Stepwise edits to a minibinder against retinoblastoma-binding protein 5

The target is arthropod retinoblastoma-binding protein 5, possibly a single domain of it.

Target sequence: MNLELLESFGQNYPEEFDGTLDCISRAVTCTFNRKGTLLAVGCNDGRVVIWDFLTRGIAKIISAHVHPVCSVSWSRDGRRLVSACTDNTVTVWHVLSGECQHRYRFPSPILKVQFCPRGRGSILVCPLKHAPVVVTLDEGHRVLPVDDDGDLNIIATFDRRGRYIYTGNARGRVLVLQASDFKETRTICTPHLHLLRMMR

Starting binder sequence: MPRTLEPGVDSIFAFQYRAGDPEGEARALEQARALVAAFEEQARRRGLRLVASISFSESDSPDATRRAVQLSARLEPR

Predicted complex (target, then binder):
Amino acid sequence: MNLELLESFGQNYPEEFDGTLDCISRAVTCTFNRKGTLLAVGCNDGRVVIWDFLTRGIAKIISAHVHPVCSVSWSRDGRRLVSACTDNTVTVWHVLSGECQHRYRFPSPILKVQFCPRGRGSILVCPLKHAPVVVTLDEGHRVLPVDDDGDLNIIATFDRRGRYIYTGNARGRVLVLQASDFKETRTICTPHLHLLRMMR
Amino acid sequence: MPRTLEPGVDSIFAFQYRAGDPEGEARALEQARALVAAFEEQARRRGLRLVASISFSESDSPDATRRAVQLSARLEPR
Repeated sequence: MNLELLESFGQNYPEEFDGTLDCISRAVTCTFNRKGTLLAVGCNDGRVVIWDFLTRGIAKIISAHVHPVCSVSWSRDGRRLVSACTDNTVTVWHVLSGECQHRYRFPSPILKVQFCPRGRGSILVCPLKHAPVVVTLDEGHRVLPVDDDGDLNIIATFDRRGRYIYTGNARGRVLVLQASDFKETRTICTPHLHLLRMMR
Repeated sequence: MPRTLEPGVDSIFAFQYRAGDPEGEARALEQARALVAAFEEQARRRGLRLVASISFSESDSPDATRRAVQLSARLEPR
């Protein structure tokens, strides 16, 4: 999160940004929707705050969790958010109503959650020390096939169009899977620092 | 010691084994089935219904050596 940018806004509108200042100090993670008009902020107190850049104010506050929110992601159509909490849960929210639509518990803390960019209702979840999992709402889950038993931390991401899933480990090995059937299409060996950049 | 399930929350489990290891596969499946049986008893004692599924992870890739028995479980009202 870029706190410098948000603080510069506060200099001109102190009363307008009081809630924003509280959100910044408690922020753990944030992400824009696909259009770049809404910012979802996961907070260390368990809230998910949605900032609307068009109205320049808080559009919604979801009292999502009671423990820190460590990852958030927008659905392609912007109607849903997924949030991961440090209590090992992943929860899907309907943005307008603020209601929980689905909740999942994993055996370990969550490193990352991500909606599929294609809008199929699939969510990529990266649990600590476990293989990444794709959860498809109302259907089930699929554990991604990883090729290295000795690497306890596997990070994954969809490509921009949601056709492929990139998986990587701390040794710099990258697998590229087709998102439709999880068949491996490519293996790339890169330095571990390059892997971290690619997973951002 | 199986965890207490929360009604309305899907609990997700994976029991990994190596491709070409029938003993590991059998052990992973046995672990999943034992957990389902424990959850069935938990549901019965609490007057709830267990909804669970067991499946195998799929991979056609010859380079992928890891497989998993996948389990999803939740409790619902009767």

All structures and binding outcomes here are computed predictions, and none has been measured.

Step 1. R66V is predicted to be harmful. In the parent sequence, R66 lies on the binder's third strand and rests against target V146. The shorter, uncharged valine gives a variant that cannot be placed reliably on the target, so the cause is unclear. The starting sequence remains the parent.

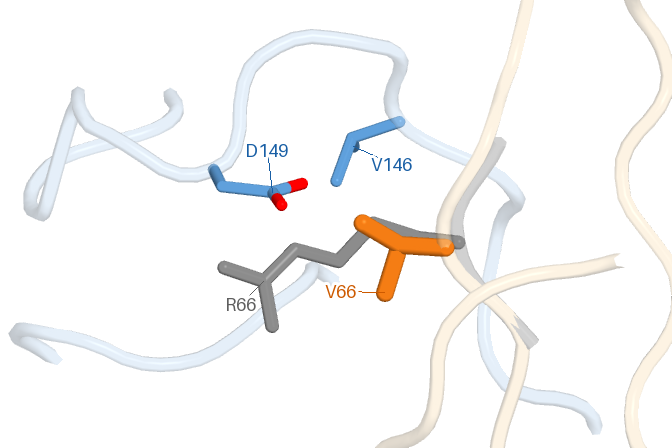
R66V laid onto the parent's pose near target V146 and D149, with the old side chain gray, the new one orange and target residues blue. The close-ups each come from a single predicted structure, whose polar contacts are dashed; the discussion ignores those that don't recur across predictions.

Step 2. With S11D, predicted affinity rises. S11, on the binder's first strand, only grazes target R105, whereas aspartate lies against that arginine and forms a salt bridge with it. Binder T4 also gains a backbone hydrogen bond to target R105. Fuller engagement of the arginine probably accounts for the gain, and S11D enters the parent sequence.

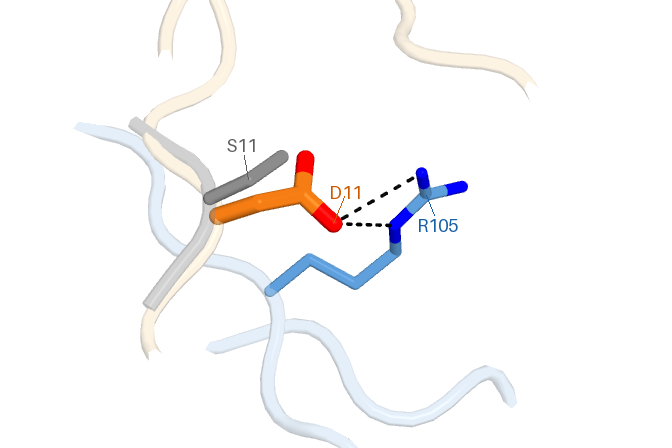
S11D beside target R105.

Step 3. D11T makes predicted affinity fall sharply, and no dependable pose is found. Threonine is neutral and branches close to the backbone, so it cannot form the salt bridge and may be too compact to cover target R105 in another way. The parent keeps D11.

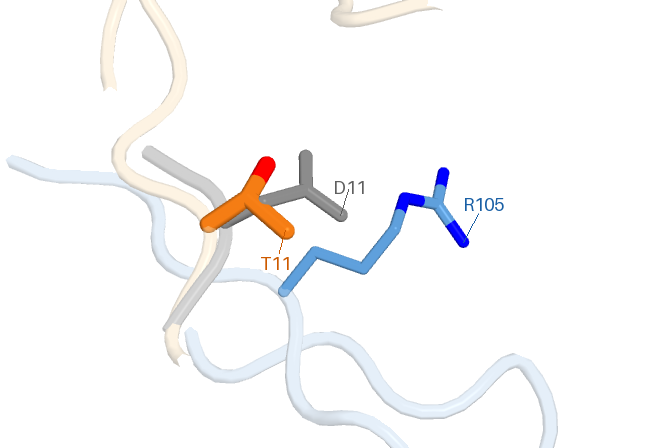
D11T with target R105.

Step 4. The pair V9Q/D10Y is predicted to be very harmful. Binder V9, in the loop before the first strand, sits against target R103 and Y104. Binder D10 touches target Y104 and pairs its backbone with target R103 and R105. Larger side chains may disturb this strand pairing, but the variant has no trustworthy pose and the two effects cannot be separated. Both edits are dropped.

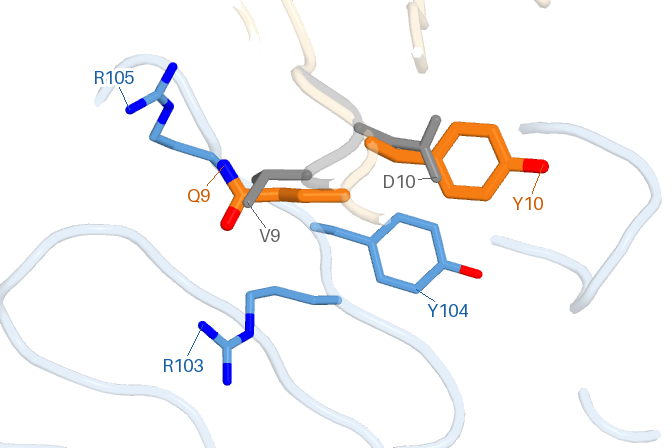
V9Q/D10Y near target R103, Y104 and R105.

Step 5. Predicted affinity falls steeply with Q70K. On the binder's third strand, Q70 lies along target H141, R142 and V143 and hydrogen-bonds to the V143 backbone. Lysine would bring a positive charge near target R142 and a partly nonpolar surface, which may explain why no reliable complex emerges. Q70 stays.

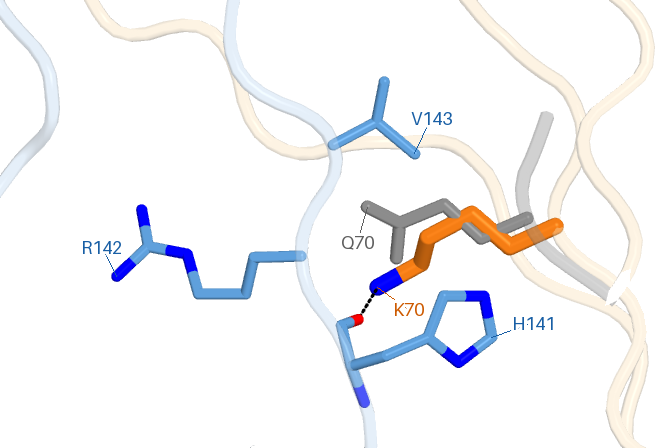
Q70K alongside target H141, R142 and V143.

Step 6. V9D alone is predicted to be strongly harmful, leaving the binder's placement uncertain. Although a carboxylate might seem suited to target R103, valine offers a nonpolar surface to both that residue and target Y104. Together with step 4, this suggests that the site disfavors polar replacements. V9 is retained.

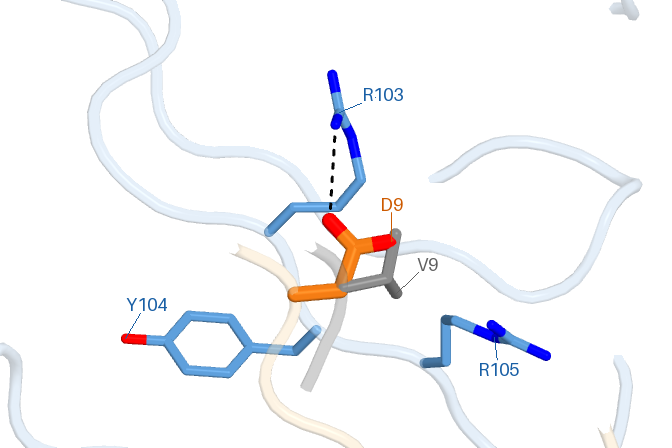
V9D near target R103, Y104 and R105.

Step 7. R66V, now made in a parent carrying D11, is predicted to be helpful. Valine keeps the contact that arginine makes with target V146, and its branched, nonpolar side chain suits both that partner and a position in a strand. The contacts do not explain the reversal from step 1, though D11 may steady the complex enough for a benefit to show. V66 is carried forward.

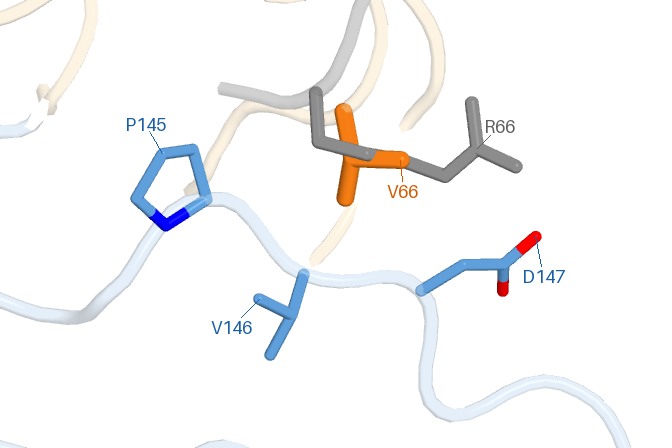
R66V beside target P145, V146 and D147.

Step 8. Predicted affinity rises with Q16E. On the binder's first strand, glutamine makes only faint contact with target A131. Glutamate hydrogen-bonds to target H130 and the A131 backbone, and nestles against target H130 and L152. Both carboxylate oxygens can accept hydrogen bonds, which plausibly suits this target loop. E16 joins the parent sequence.

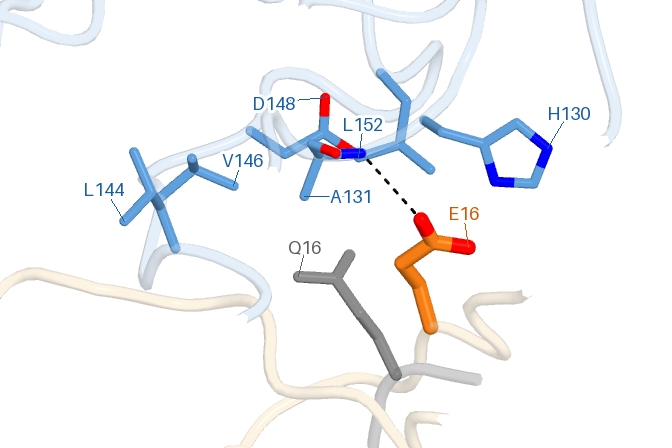
Q16E among target H130, A131, L144, V146, D148 and L152.

Step 9. Q70N causes predicted affinity to fall. Asparagine keeps the amide but is one carbon shorter, and while it touches target H141 and V143, it loses glutamine's hydrogen bond to the V143 backbone. Binder E16 also stops resting against target H130. A short polar side chain may offer too little surface to make up for the missing bond, and the edit is discarded.

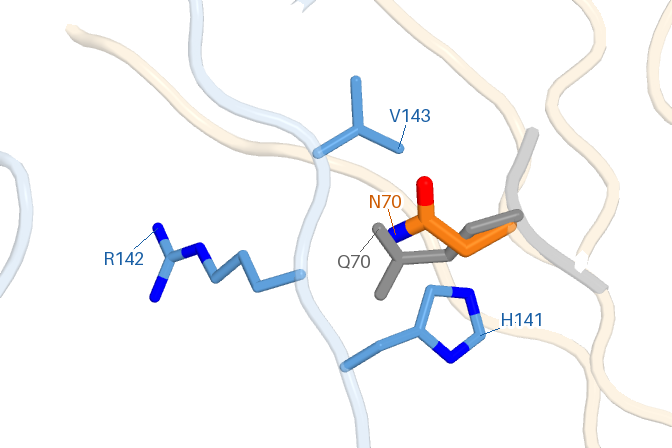
Q70N next to target H141, R142 and V143.

Step 10. S72V is predicted to do considerable harm, and the variant has no credible pose. S72, further along the binder's third strand, merely brushes target H141. So slight a contact does not explain so large a loss; crowding or an effect on the binder's own fold is possible. The parent is unchanged.

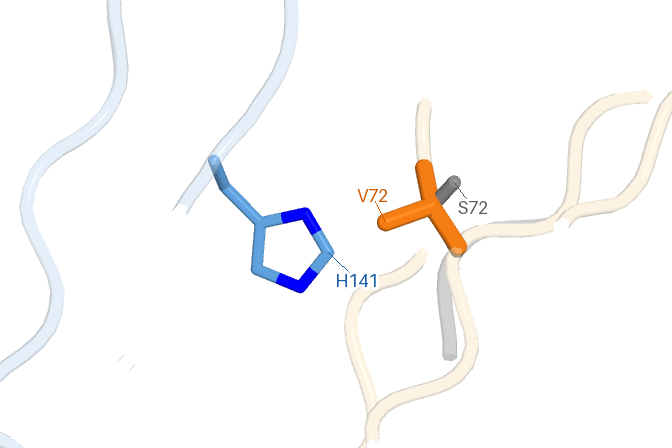
S72V near target H141.

Step 11. D63S/Q70L is predicted to be helpful. In a binder loop, D63 hydrogen-bonds to target T187 but holds its negative charge close to target E184. Serine gives up the T187 bond, removes the repulsion and adds a hydrogen bond to E184 while keeping the existing backbone one. Binder L70 trades glutamine's hydrogen bond for a broader contact across target V133, H141, R142 and V143, where the valines suit a nonpolar partner. Elsewhere, binder S57 gains contact with target P145, and binder E58 with target F182 and K183, while binder R3, T65 and V66 lose contacts with target R105, D147 and L152, respectively. Neither edit can be credited alone, and both are carried forward.

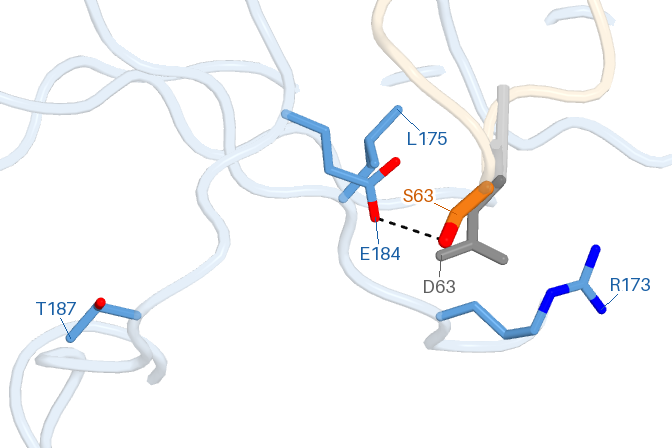
D63S with target R173, L175, E184 and T187.

Step 12. On reverting position 11 with D11S, predicted affinity falls heavily and the pose becomes unreliable. Serine lacks the charge and size with which aspartate engages target R105, consistent with steps 2 and 3. The contacts do not show why the starting design holds a pose with serine while this variant does not. D11 stays.

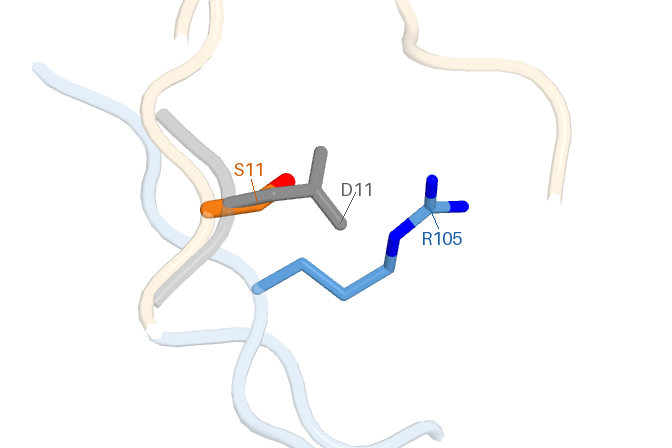
D11S laid onto the parent's pose beside target R105.

Step 13. A large fall in predicted affinity follows E58D/S61G, both in the binder loop before the third strand. The shorter D58 keeps the salt bridge to target R142 and the contact with F182, but no longer reaches K183. G61 loses serine's contact with target P145 and only skims E184. Binder D60 also loses its contact with target K183 and its backbone pairing with E184. The loop appears to loosen, through either edit or both, and neither is kept.

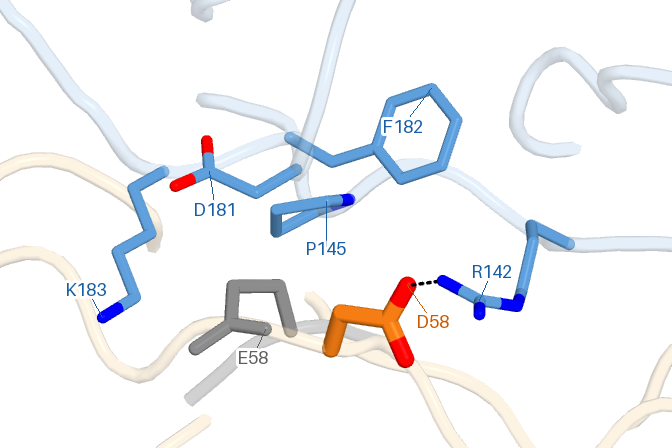
E58D among target R142, P145, D181, F182 and K183.

Step 14. R67W is predicted to be harmless, leaving affinity about the same. On the binder's third strand, R67 is only marginally in touch with target P145, whereas tryptophan settles against it. Aromatic rings often pair well with proline, but here the added contact brings no evident gain. The parent keeps R67.

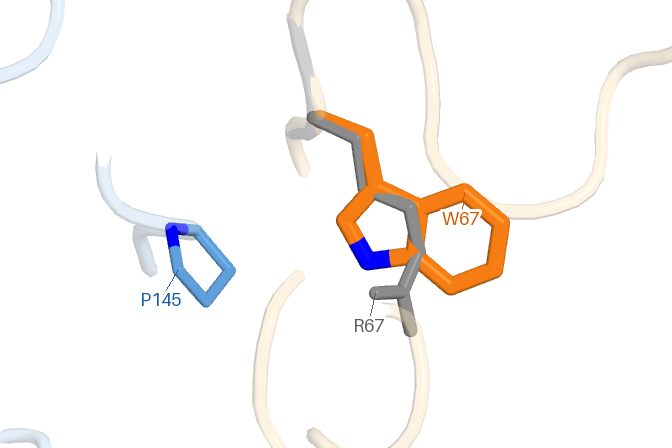
R67W beside target P145.

Step 15. Predicted affinity falls markedly with E16W. Tryptophan lies against target H130, A131 and L152 but loses glutamate's hydrogen bonds to H130 and the A131 backbone. Binder R3 gains contact with target R105, yet binder S57 leaves target V143 and P145, and binder D60 loses its backbone pairing with target E184. Bulk seems a poor substitute for hydrogen bonds here and may shift the binder. E16 is retained.

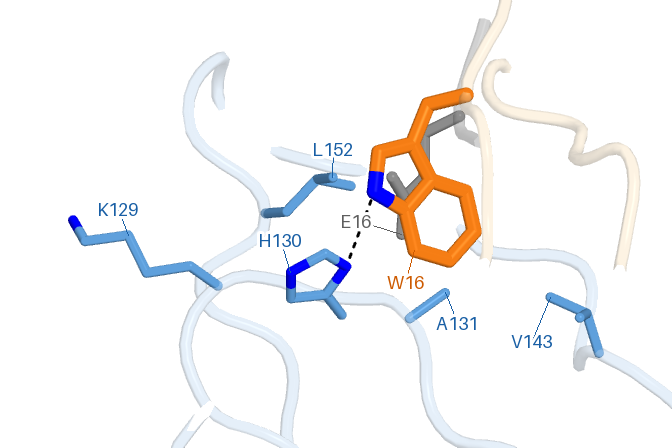
E16W among target K129, H130, A131, V143 and L152.

Step 16. V66I leaves predicted affinity essentially unchanged. Isoleucine preserves the backbone pairing and side-chain contact with target V146, though not valine's contact with target D148. Either branched, nonpolar residue appears adequate, and V66 remains.

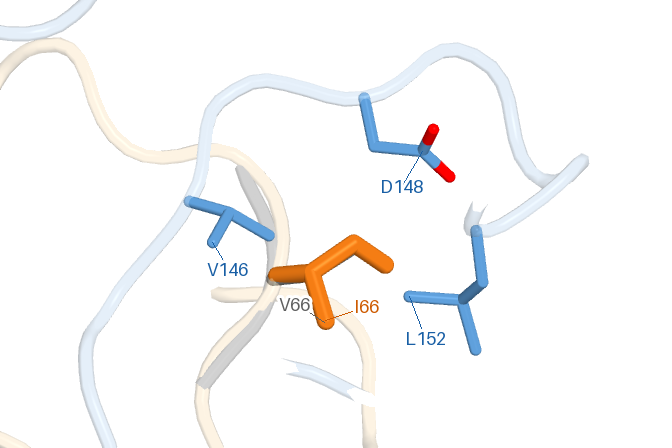
V66I near target V146, D148 and L152.

Step 17. I12Y/P62R is predicted to be harmful. On the binder's first strand, tyrosine keeps isoleucine's backbone pairing with target R105 and contact with F106, and also reaches Y104, V135 and H141. In the binder loop, P62 rests on target E184, whereas R62 makes a backbone hydrogen bond to it but brings positive charge near target R186. Binder R3, A14 and S61 gain contacts, while binder T4 loses its bond to target R105 and binder D60 its hold on target K183 and E184. Repulsion or the loss of proline's rigidity could outweigh the new contacts, but neither edit is tested alone. Both are dropped.

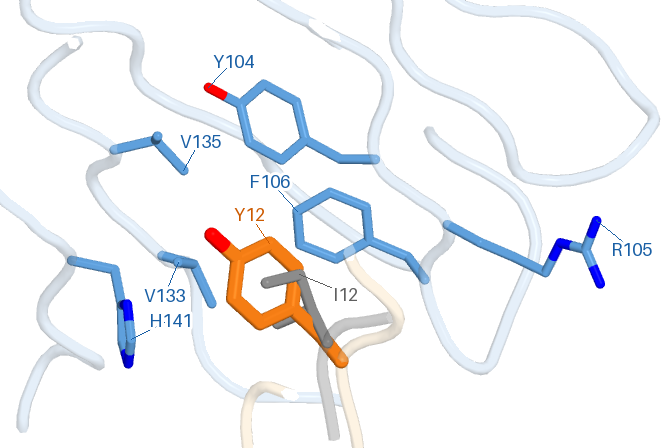
I12Y among target Y104, R105, F106, V133, V135 and H141.

Step 18. D11W is predicted to be harmless, with no clear change in affinity. Tryptophan still lies against target R105, but the salt bridge goes, as does binder T4's backbone bond to that arginine. An aromatic face against the cation may compensate, as may binder R3 no longer sitting near R105's like charge. Negative charge is therefore apparently not essential here. The parent keeps D11.

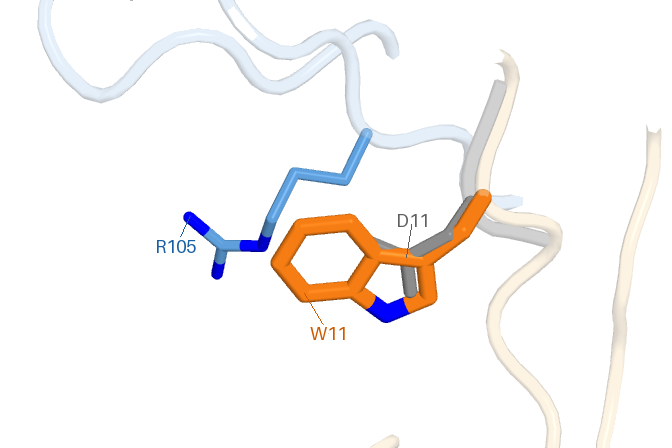
D11W beside target R105.

The best design is the one from step 11. It carries S11D/Q16E/D63S/R66V/Q70L, and its predicted affinity is far above that of the starting design, with a confidently modelled interface.

Final binder sequence: MPRTLEPGVDDIFAFEYRAGDPEGEARALEQARALVAAFEEQARRRGLRLVASISFSESDSPSATVRAVLLSARLEPR

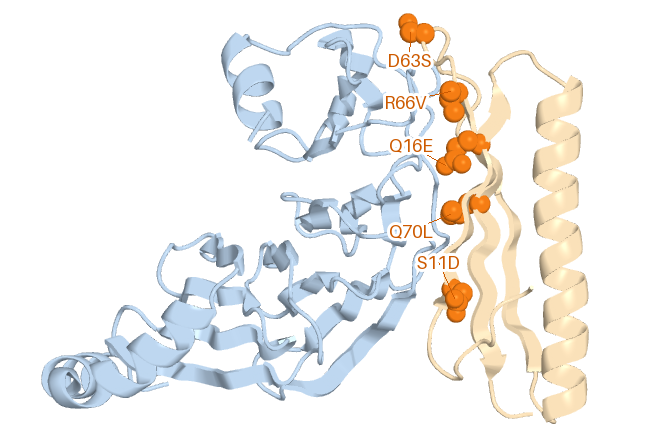
The whole final complex, with the target pale blue, the binder pale orange and side chains that differ from the start as orange spheres.

The predictions favor a binder that pairs its backbone with target R103 and R105 through positions 10 and 12, with target V146 through positions 65 and 66, and with target E184 through position 60. On and beside the first strand, they favor nonpolar valine at 9, a side chain at 11 that lies against target R105 (aspartate or tryptophan), and glutamate at 16 to hydrogen-bond with target H130 and A131. On the third strand, valine or isoleucine at 66 suits target V146, with valine's benefit seen only once D11 is present. Leucine at 70, over target V133 and V143, and neutral serine at 63, beside target E184, are favored as a pair. The loop is best left with E58 bridging to target R142 and with S61 and P62 in place, although these are changed only in paired edits.

The predictions disfavor polar replacements at binder position 9, serine or threonine at 11, tryptophan at 16, lysine or asparagine at 70 and valine at 72. They also suggest avoiding like charges near target R142, E184 and R186, and adding bulk merely to gain contact, especially where the binder's loop loses its backbone pairing with target E184.